# Antibody substitutions against a Bacillaceae FeS cluster biogenesis domain-containing protein

Target, the FeS cluster biogenesis domain-containing protein: MKVHFTELAKDQLDSYYNEHQQQAGLQLLYDTDGCGCSVDGVFILTIQDEQEHVDMELSSNYRPVGIESRHAVFLDEEMTVDFLPKYQTFMLKSDQQIINPRMRFVSRRENDGEET

Starting antibody Fv, with heavy (HC) and light (LC) chains each numbered sequentially: VH: QVQLPESGPRLVKPSETLSLTCSVSGESIDYEDYSWTWIRQHPGKGLEWIGNINNLGFKYYSPSLKTRLTISIDTSKNQFYLRLNSATAADTAVYYCARINFISDDDTVNIFLMDVWGQGTTVTVSS VL: DIVMTQSPLSLPVTPGEPASISCRSSQSLVDSNGNNLLDWYLQKPGQSPQLLIYLVSNRFSGVPDRFSGSGSGTYFTLKISRVEAEDVGVYYCMQDYDDLPTFGQGTKVEIK

All structures and substitution effects described here are computed, not measured.

## HC tyrosine 60 to arginine

Should HC tyrosine 60 to arginine be adopted, the target is predicted to be held as tightly as by the template (the best design so far, here the starting antibody). Both side chains rest against target Pro85 from CDR-H2, and arginine also reaches Lys86. Nearby hydrogen bonds rearrange, with gains and losses that may cancel. The template is unchanged.

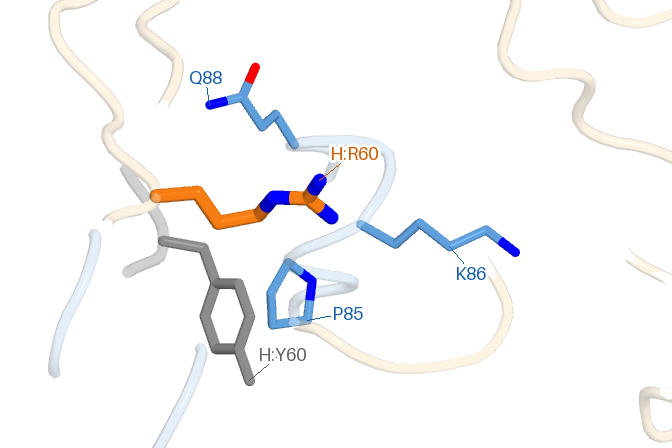
HC tyrosine 60 (gray) to arginine (orange), with target Pro85, Lys86 and Gln88 in blue. Here and below, any dashes link polar atoms that lie close in one sampled model; a bond that most other predictions lack is treated as absent in the text.

## LC aspartate 98 to glutamate

Through LC aspartate 98 to glutamate the binder is modified, and its predicted affinity holds steady. Either acid only grazes target Lys86 from CDR-L3, so the extra length finds no evident use. The substitution is not kept.

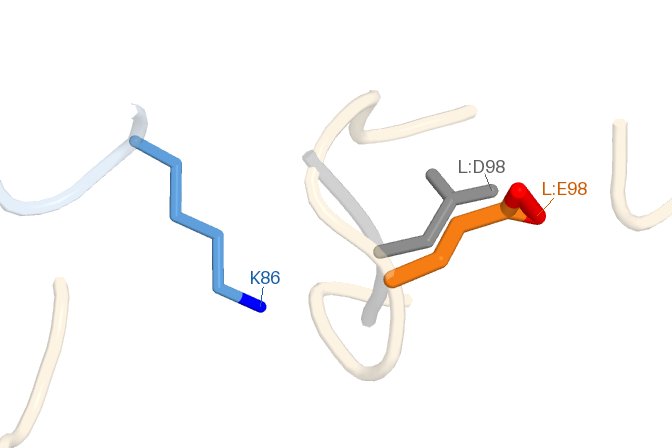
LC aspartate 98 to glutamate, beside target Lys86.

## HC phenylalanine 58 to tyrosine

The binder bearing HC phenylalanine 58 to tyrosine is predicted to engage the target less tightly than the template does. The original CDR-H2 ring nestles among target Gln12, Tyr16, Phe83, Phe90 and Phe105. This largely aromatic pocket may accommodate a hydroxyl poorly, but the candidate has no reliable modelled pose to confirm that. Phenylalanine stays.

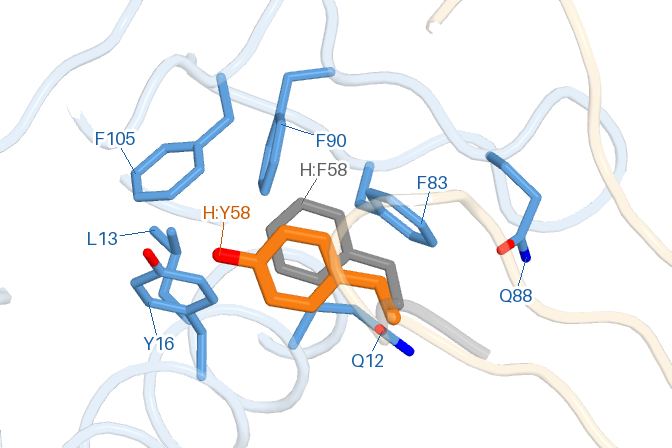
HC phenylalanine 58 to tyrosine, overlaid on the template's pose with target Tyr16, Phe83, Phe90 and Phe105.

## HC asparagine 110 to aspartate

Within the binder, HC asparagine 110 to aspartate increases the predicted affinity. In CDR-H3, asparagine lies against target Tyr87 and Arg102, and its backbone hydrogen-bonds to Tyr87. Aspartate gives up that bond but still rests on Tyr87 and forms a salt bridge with Arg102. Adding a complementary charge without adding bulk is the likely benefit. HC Ser35 and the HC Phe58 backbone also gain hydrogen bonds to target Gln88. This candidate becomes the template.

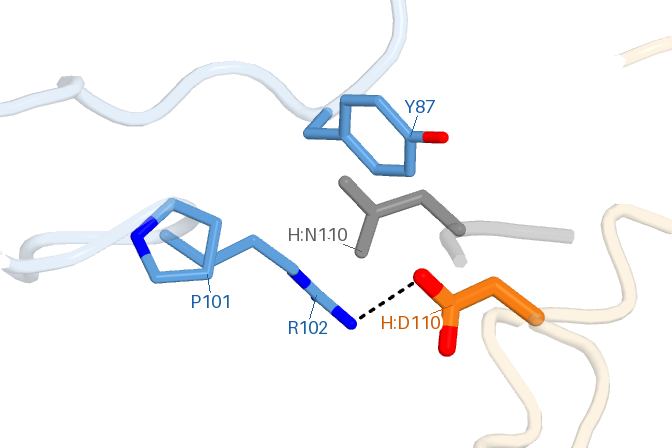
HC asparagine 110 to aspartate, with target Tyr87 and Arg102.

## HC leucine 56 to serine

Should HC leucine 56 to serine be adopted, the target is expected to be held more weakly. Leucine in CDR-H2 leans on target Phe105, whereas serine only brushes Phe105 and Tyr16. A small polar side chain probably covers this aromatic surface too poorly, even though HC Phe58 picks up contact with target Leu13. Leucine is retained.

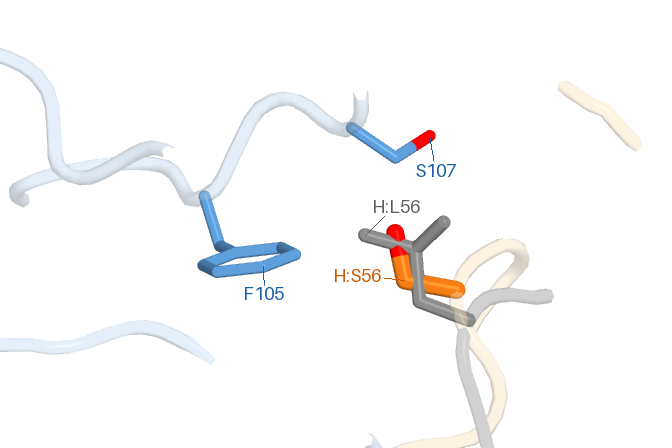
HC leucine 56 to serine, near target Phe105 and Ser107.

## HC phenylalanine 102 to leucine

With HC phenylalanine 102 to leucine the binder is modified, and its computed affinity holds steady. In the template, this CDR-H3 ring makes only glancing contact with target Lys86. Leucine settles against Tyr87, and LC Asp96 moves against Lys86. An aromatic ring appears dispensable here, but the template stays as it is.

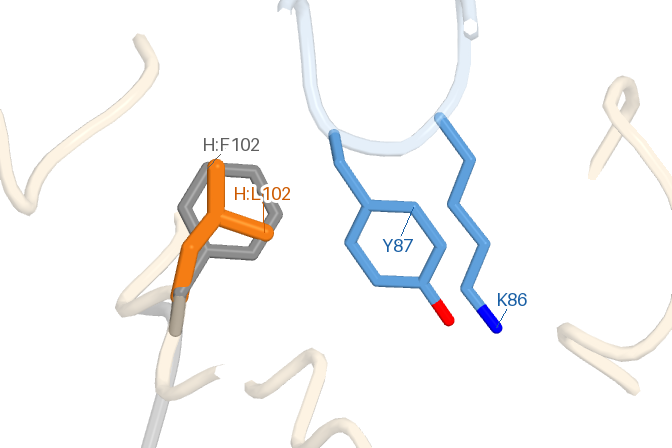
HC phenylalanine 102 to leucine, with target Lys86 and Tyr87.

## HC phenylalanine 58 to methionine and LC aspartate 96 to arginine

The binder bearing HC phenylalanine 58 to methionine and LC aspartate 96 to arginine is predicted to engage the target less tightly than the template does. Methionine occupies the aromatic pocket but loses target Tyr16. In CDR-L3, arginine keeps the backbone hydrogen bond to target Lys86 and adds one to Tyr87, yet lays a positive side chain against the lysine. Either poorer packing or charge repulsion could be responsible, and neither substitution is kept.

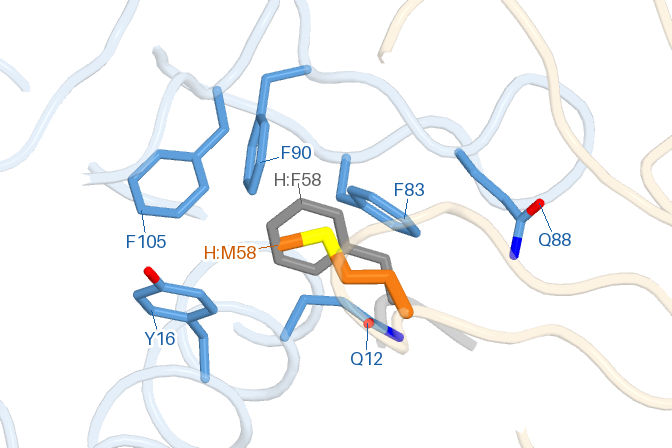
HC phenylalanine 58 to methionine, among target Tyr16, Phe83, Phe90 and Phe105.

## HC isoleucine 111 to leucine and LC leucine 37 to phenylalanine

Within the binder, HC isoleucine 111 to leucine and LC leucine 37 to phenylalanine together increase the predicted affinity. HC position 111 in CDR-H3 goes from no consistent contact to skimming target Tyr87. LC position 37 in CDR-L1, already grazing Lys86, now grazes Tyr87 too.

These light contacts explain little alone. The pair may help seat the target loop, since the HC Asp110 backbone bonds to Tyr87, the HC Asn52 backbone bonds to Gln88, and LC Asp96 presses against Lys86. Their separate contributions are unknown, and both enter the template.

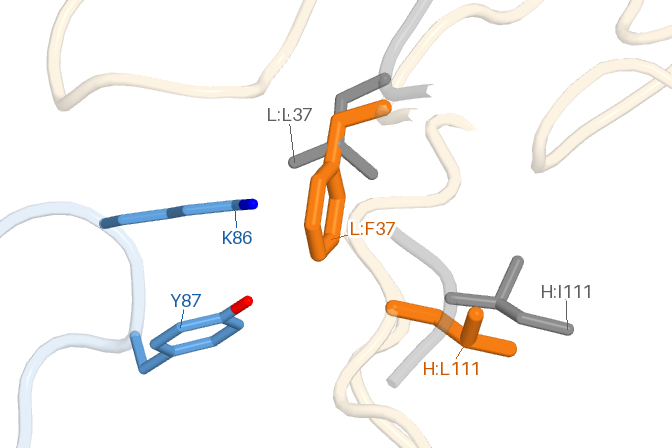
LC leucine 37 to phenylalanine and HC isoleucine 111 to leucine, with target Lys86 and Tyr87.

## HC asparagine 52 to leucine

Should HC asparagine 52 to leucine be adopted, the target is predicted to be held far more weakly. This CDR-H2 asparagine hydrogen-bonds to target Gln88 through both side chain and backbone, while leucine merely sits against it. Bonds to Gln88 from HC Ser35 and the backbones of HC Asn54 and HC Phe58 also vanish. The amide seems to organize a polar network that new contacts with target Lys86 cannot replace. Asparagine stays.

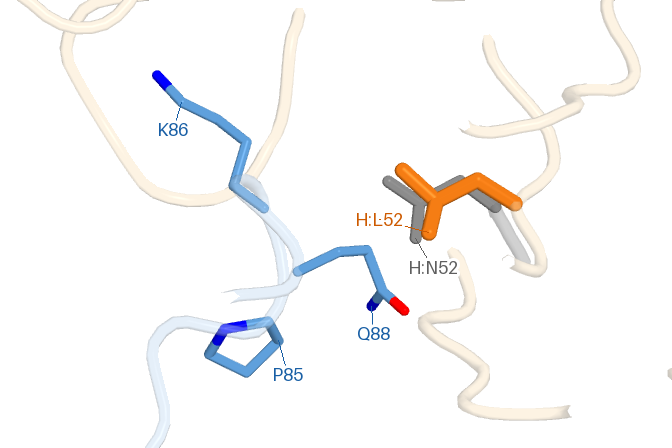
HC asparagine 52 to leucine, with target Pro85, Lys86 and Gln88.

## HC aspartate 110 to asparagine and LC proline 101 to tyrosine

Through HC aspartate 110 to asparagine and LC proline 101 to tyrosine the binder is modified, and its predicted affinity falls sharply. HC position 110 loses target Tyr87 and the Arg102 salt bridge, and only brushes Leu84, Met91 and Pro101. The CDR-L3 proline has no steady contact, whereas tyrosine lies against target Lys86 and bonds to its backbone.

The pose shifts: HC Asp33 pairs with Arg102, and HC Asn52 and HC Asn54 lose bonds to Gln88. Losing the acid probably hurts, given its earlier benefit, but the bulky tyrosine may contribute too. Both are discarded.

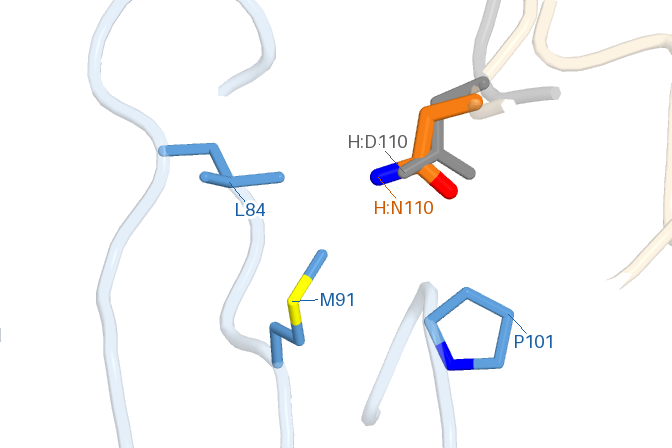
HC aspartate 110 to asparagine, with the template overlaid on the new pose near target Leu84, Met91 and Pro101.

## LC asparagine 33 to aspartate

The binder bearing LC asparagine 33 to aspartate is expected to engage the target as tightly as the template does. Neither residue makes lasting contact from this CDR-L1 position, so the added charge has no apparent partner. It is not carried forward.

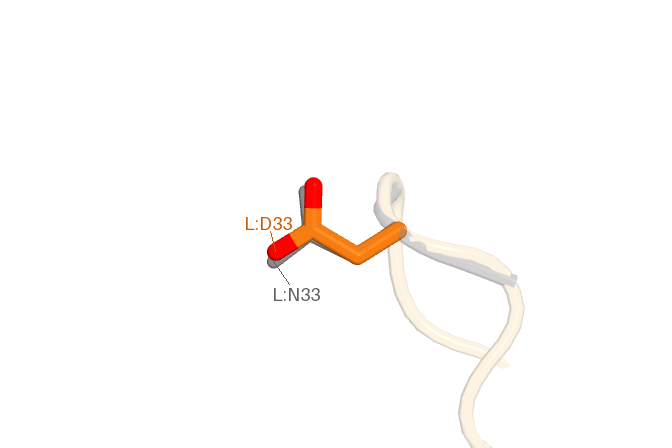
LC asparagine 33 to aspartate, with no target residue close enough to be drawn.

## HC tyrosine 31 to asparagine and HC leucine 56 to phenylalanine

Within the binder, HC tyrosine 31 to asparagine and HC leucine 56 to phenylalanine leave the predicted affinity about the same. HC position 31 in CDR-H1 has no stable contact either way. Phenylalanine covers target Tyr16 and Phe105 as leucine does, although HC Asn52 loses its backbone bond to Gln88. Taken with the serine result, this suggests that HC position 56 needs hydrophobic bulk more than one exact shape. The template stands.

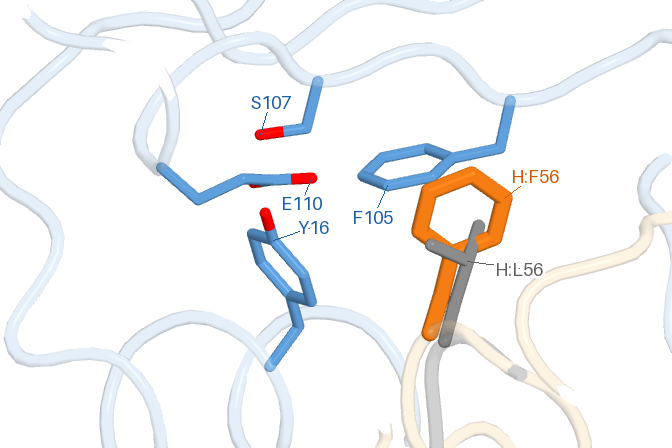
HC leucine 56 to phenylalanine, with target Tyr16 and Phe105.

## HC aspartate 107 to serine and HC phenylalanine 112 to alanine

Should HC aspartate 107 to serine and HC phenylalanine 112 to alanine be adopted, the target is predicted to be held equally tightly. Both lie in CDR-H3, where position 107 makes no steady contact before or after. Alanine keeps the ring's contact with target Lys86 and adds Tyr87. LC Phe37 also closes on Lys86, perhaps compensating for the lost bulk. Neither substitution is kept.

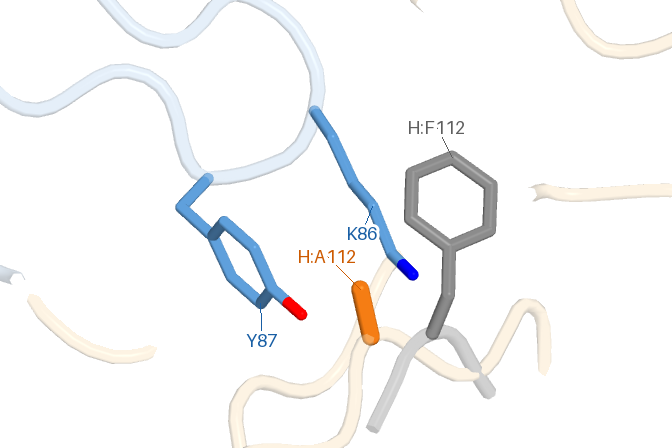
HC phenylalanine 112 to alanine, with target Lys86 and Tyr87.

## HC isoleucine 53 to tyrosine

With HC isoleucine 53 to tyrosine the binder is modified, and its computed affinity falls steeply. Isoleucine in CDR-H2 scarcely meets target Gln88, while tyrosine reaches a hydrogen bond with the helix residue Glu19. The HC Gly57 backbone also bonds to target Ser15. However, HC Asn52 loses its packing and backbone bond with Gln88, and HC Glu32 loses its salt bridge with target Arg104. The larger ring may displace the loop from more valuable contacts. Isoleucine stays.

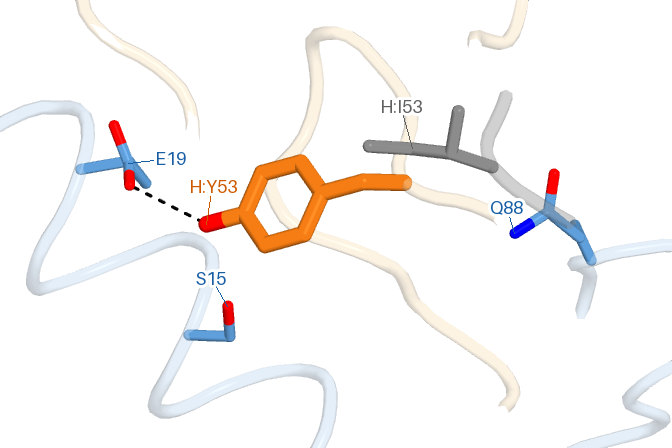
HC isoleucine 53 to tyrosine, with target Ser15, Glu19 and Gln88.

## HC aspartate 110 to phenylalanine

The binder bearing HC aspartate 110 to phenylalanine is predicted to engage the target less tightly than the template does. The ring preserves packing with target Tyr87 and Arg102, and the backbone bond to Tyr87 survives. The Arg102 salt bridge is lost, as is the one between LC Asp96 and target Lys86. As with asparagine, packing apparently cannot stand in for charge. Aspartate is retained.

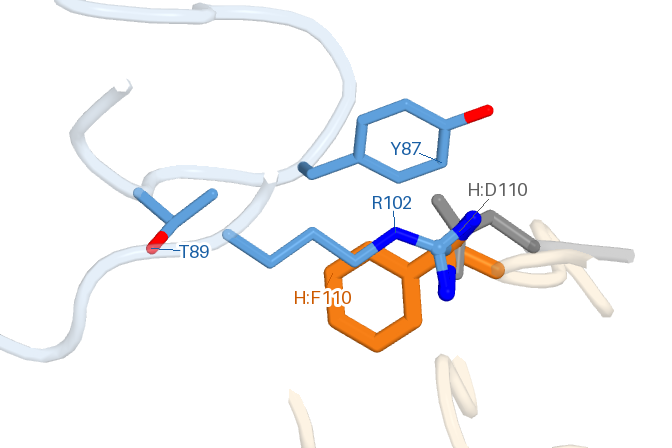
HC aspartate 110 to phenylalanine, with target Tyr87 and Arg102.

## HC phenylalanine 58 to methionine

Within the binder, HC phenylalanine 58 to methionine decreases the predicted affinity. Methionine keeps target Gln12, Phe83, Phe90 and Phe105 but again misses Tyr16, and HC Asn52 loses its backbone bond to Gln88. A flexible chain probably fills the pocket less well than a flat, nonpolar ring. Methionine could thus account for its earlier pairing's decline, leaving the effect of LC Arg96 unresolved. Phenylalanine stays.

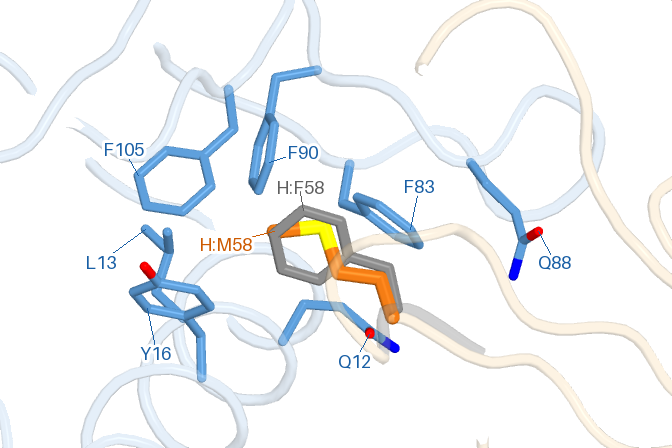
HC phenylalanine 58 to methionine, within the target pocket of Tyr16, Phe83, Phe90 and Phe105.

## The best design and what the target wants

The best design carries HC asparagine 110 to aspartate, HC isoleucine 111 to leucine and LC leucine 37 to phenylalanine. It has a confidently modelled interface and is predicted to bind far more tightly than the starting antibody.

Its sequence: VH: QVQLPESGPRLVKPSETLSLTCSVSGESIDYEDYSWTWIRQHPGKGLEWIGNINNLGFKYYSPSLKTRLTISIDTSKNQFYLRLNSATAADTAVYYCARINFISDDDTVDLFLMDVWGQGTTVTVSS VL: DIVMTQSPLSLPVTPGEPASISCRSSQSLVDSNGNNFLDWYLQKPGQSPQLLIYLVSNRFSGVPDRFSGSGSGTYFTLKISRVEAEDVGVYYCMQDYDDLPTFGQGTKVEIK

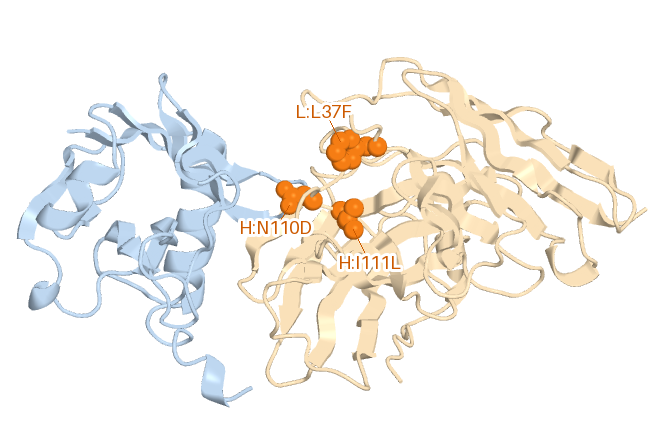
The whole complex, with the target pale blue, the binder pale orange and side chains that differ from the start as orange spheres.

The predictions favor phenylalanine at HC 58 for the target's aromatic pocket, with a sizeable hydrophobic residue at HC 56 over Tyr16 and Phe105. They favor asparagine at HC 52, bonding to target Gln88 alongside HC Ser35 and HC Asn54, and aspartate at HC 110 opposite target Arg102. HC Leu111 and LC Phe37 are favored as a pair beside target Lys86 and Tyr87. HC Glu32 and LC Asp96 supply salt bridges to target Arg104 and Lys86, though neither is tested alone.

HC 60, HC 102, HC 112 and LC 98 tolerate the substitutions tried. The predictions disfavor tyrosine or methionine at HC 58, serine at HC 56 and a neutral residue at HC 110. They weigh especially heavily against leucine at HC 52 and tyrosine at HC 53, where new contacts come at the expense of those around target Gln88.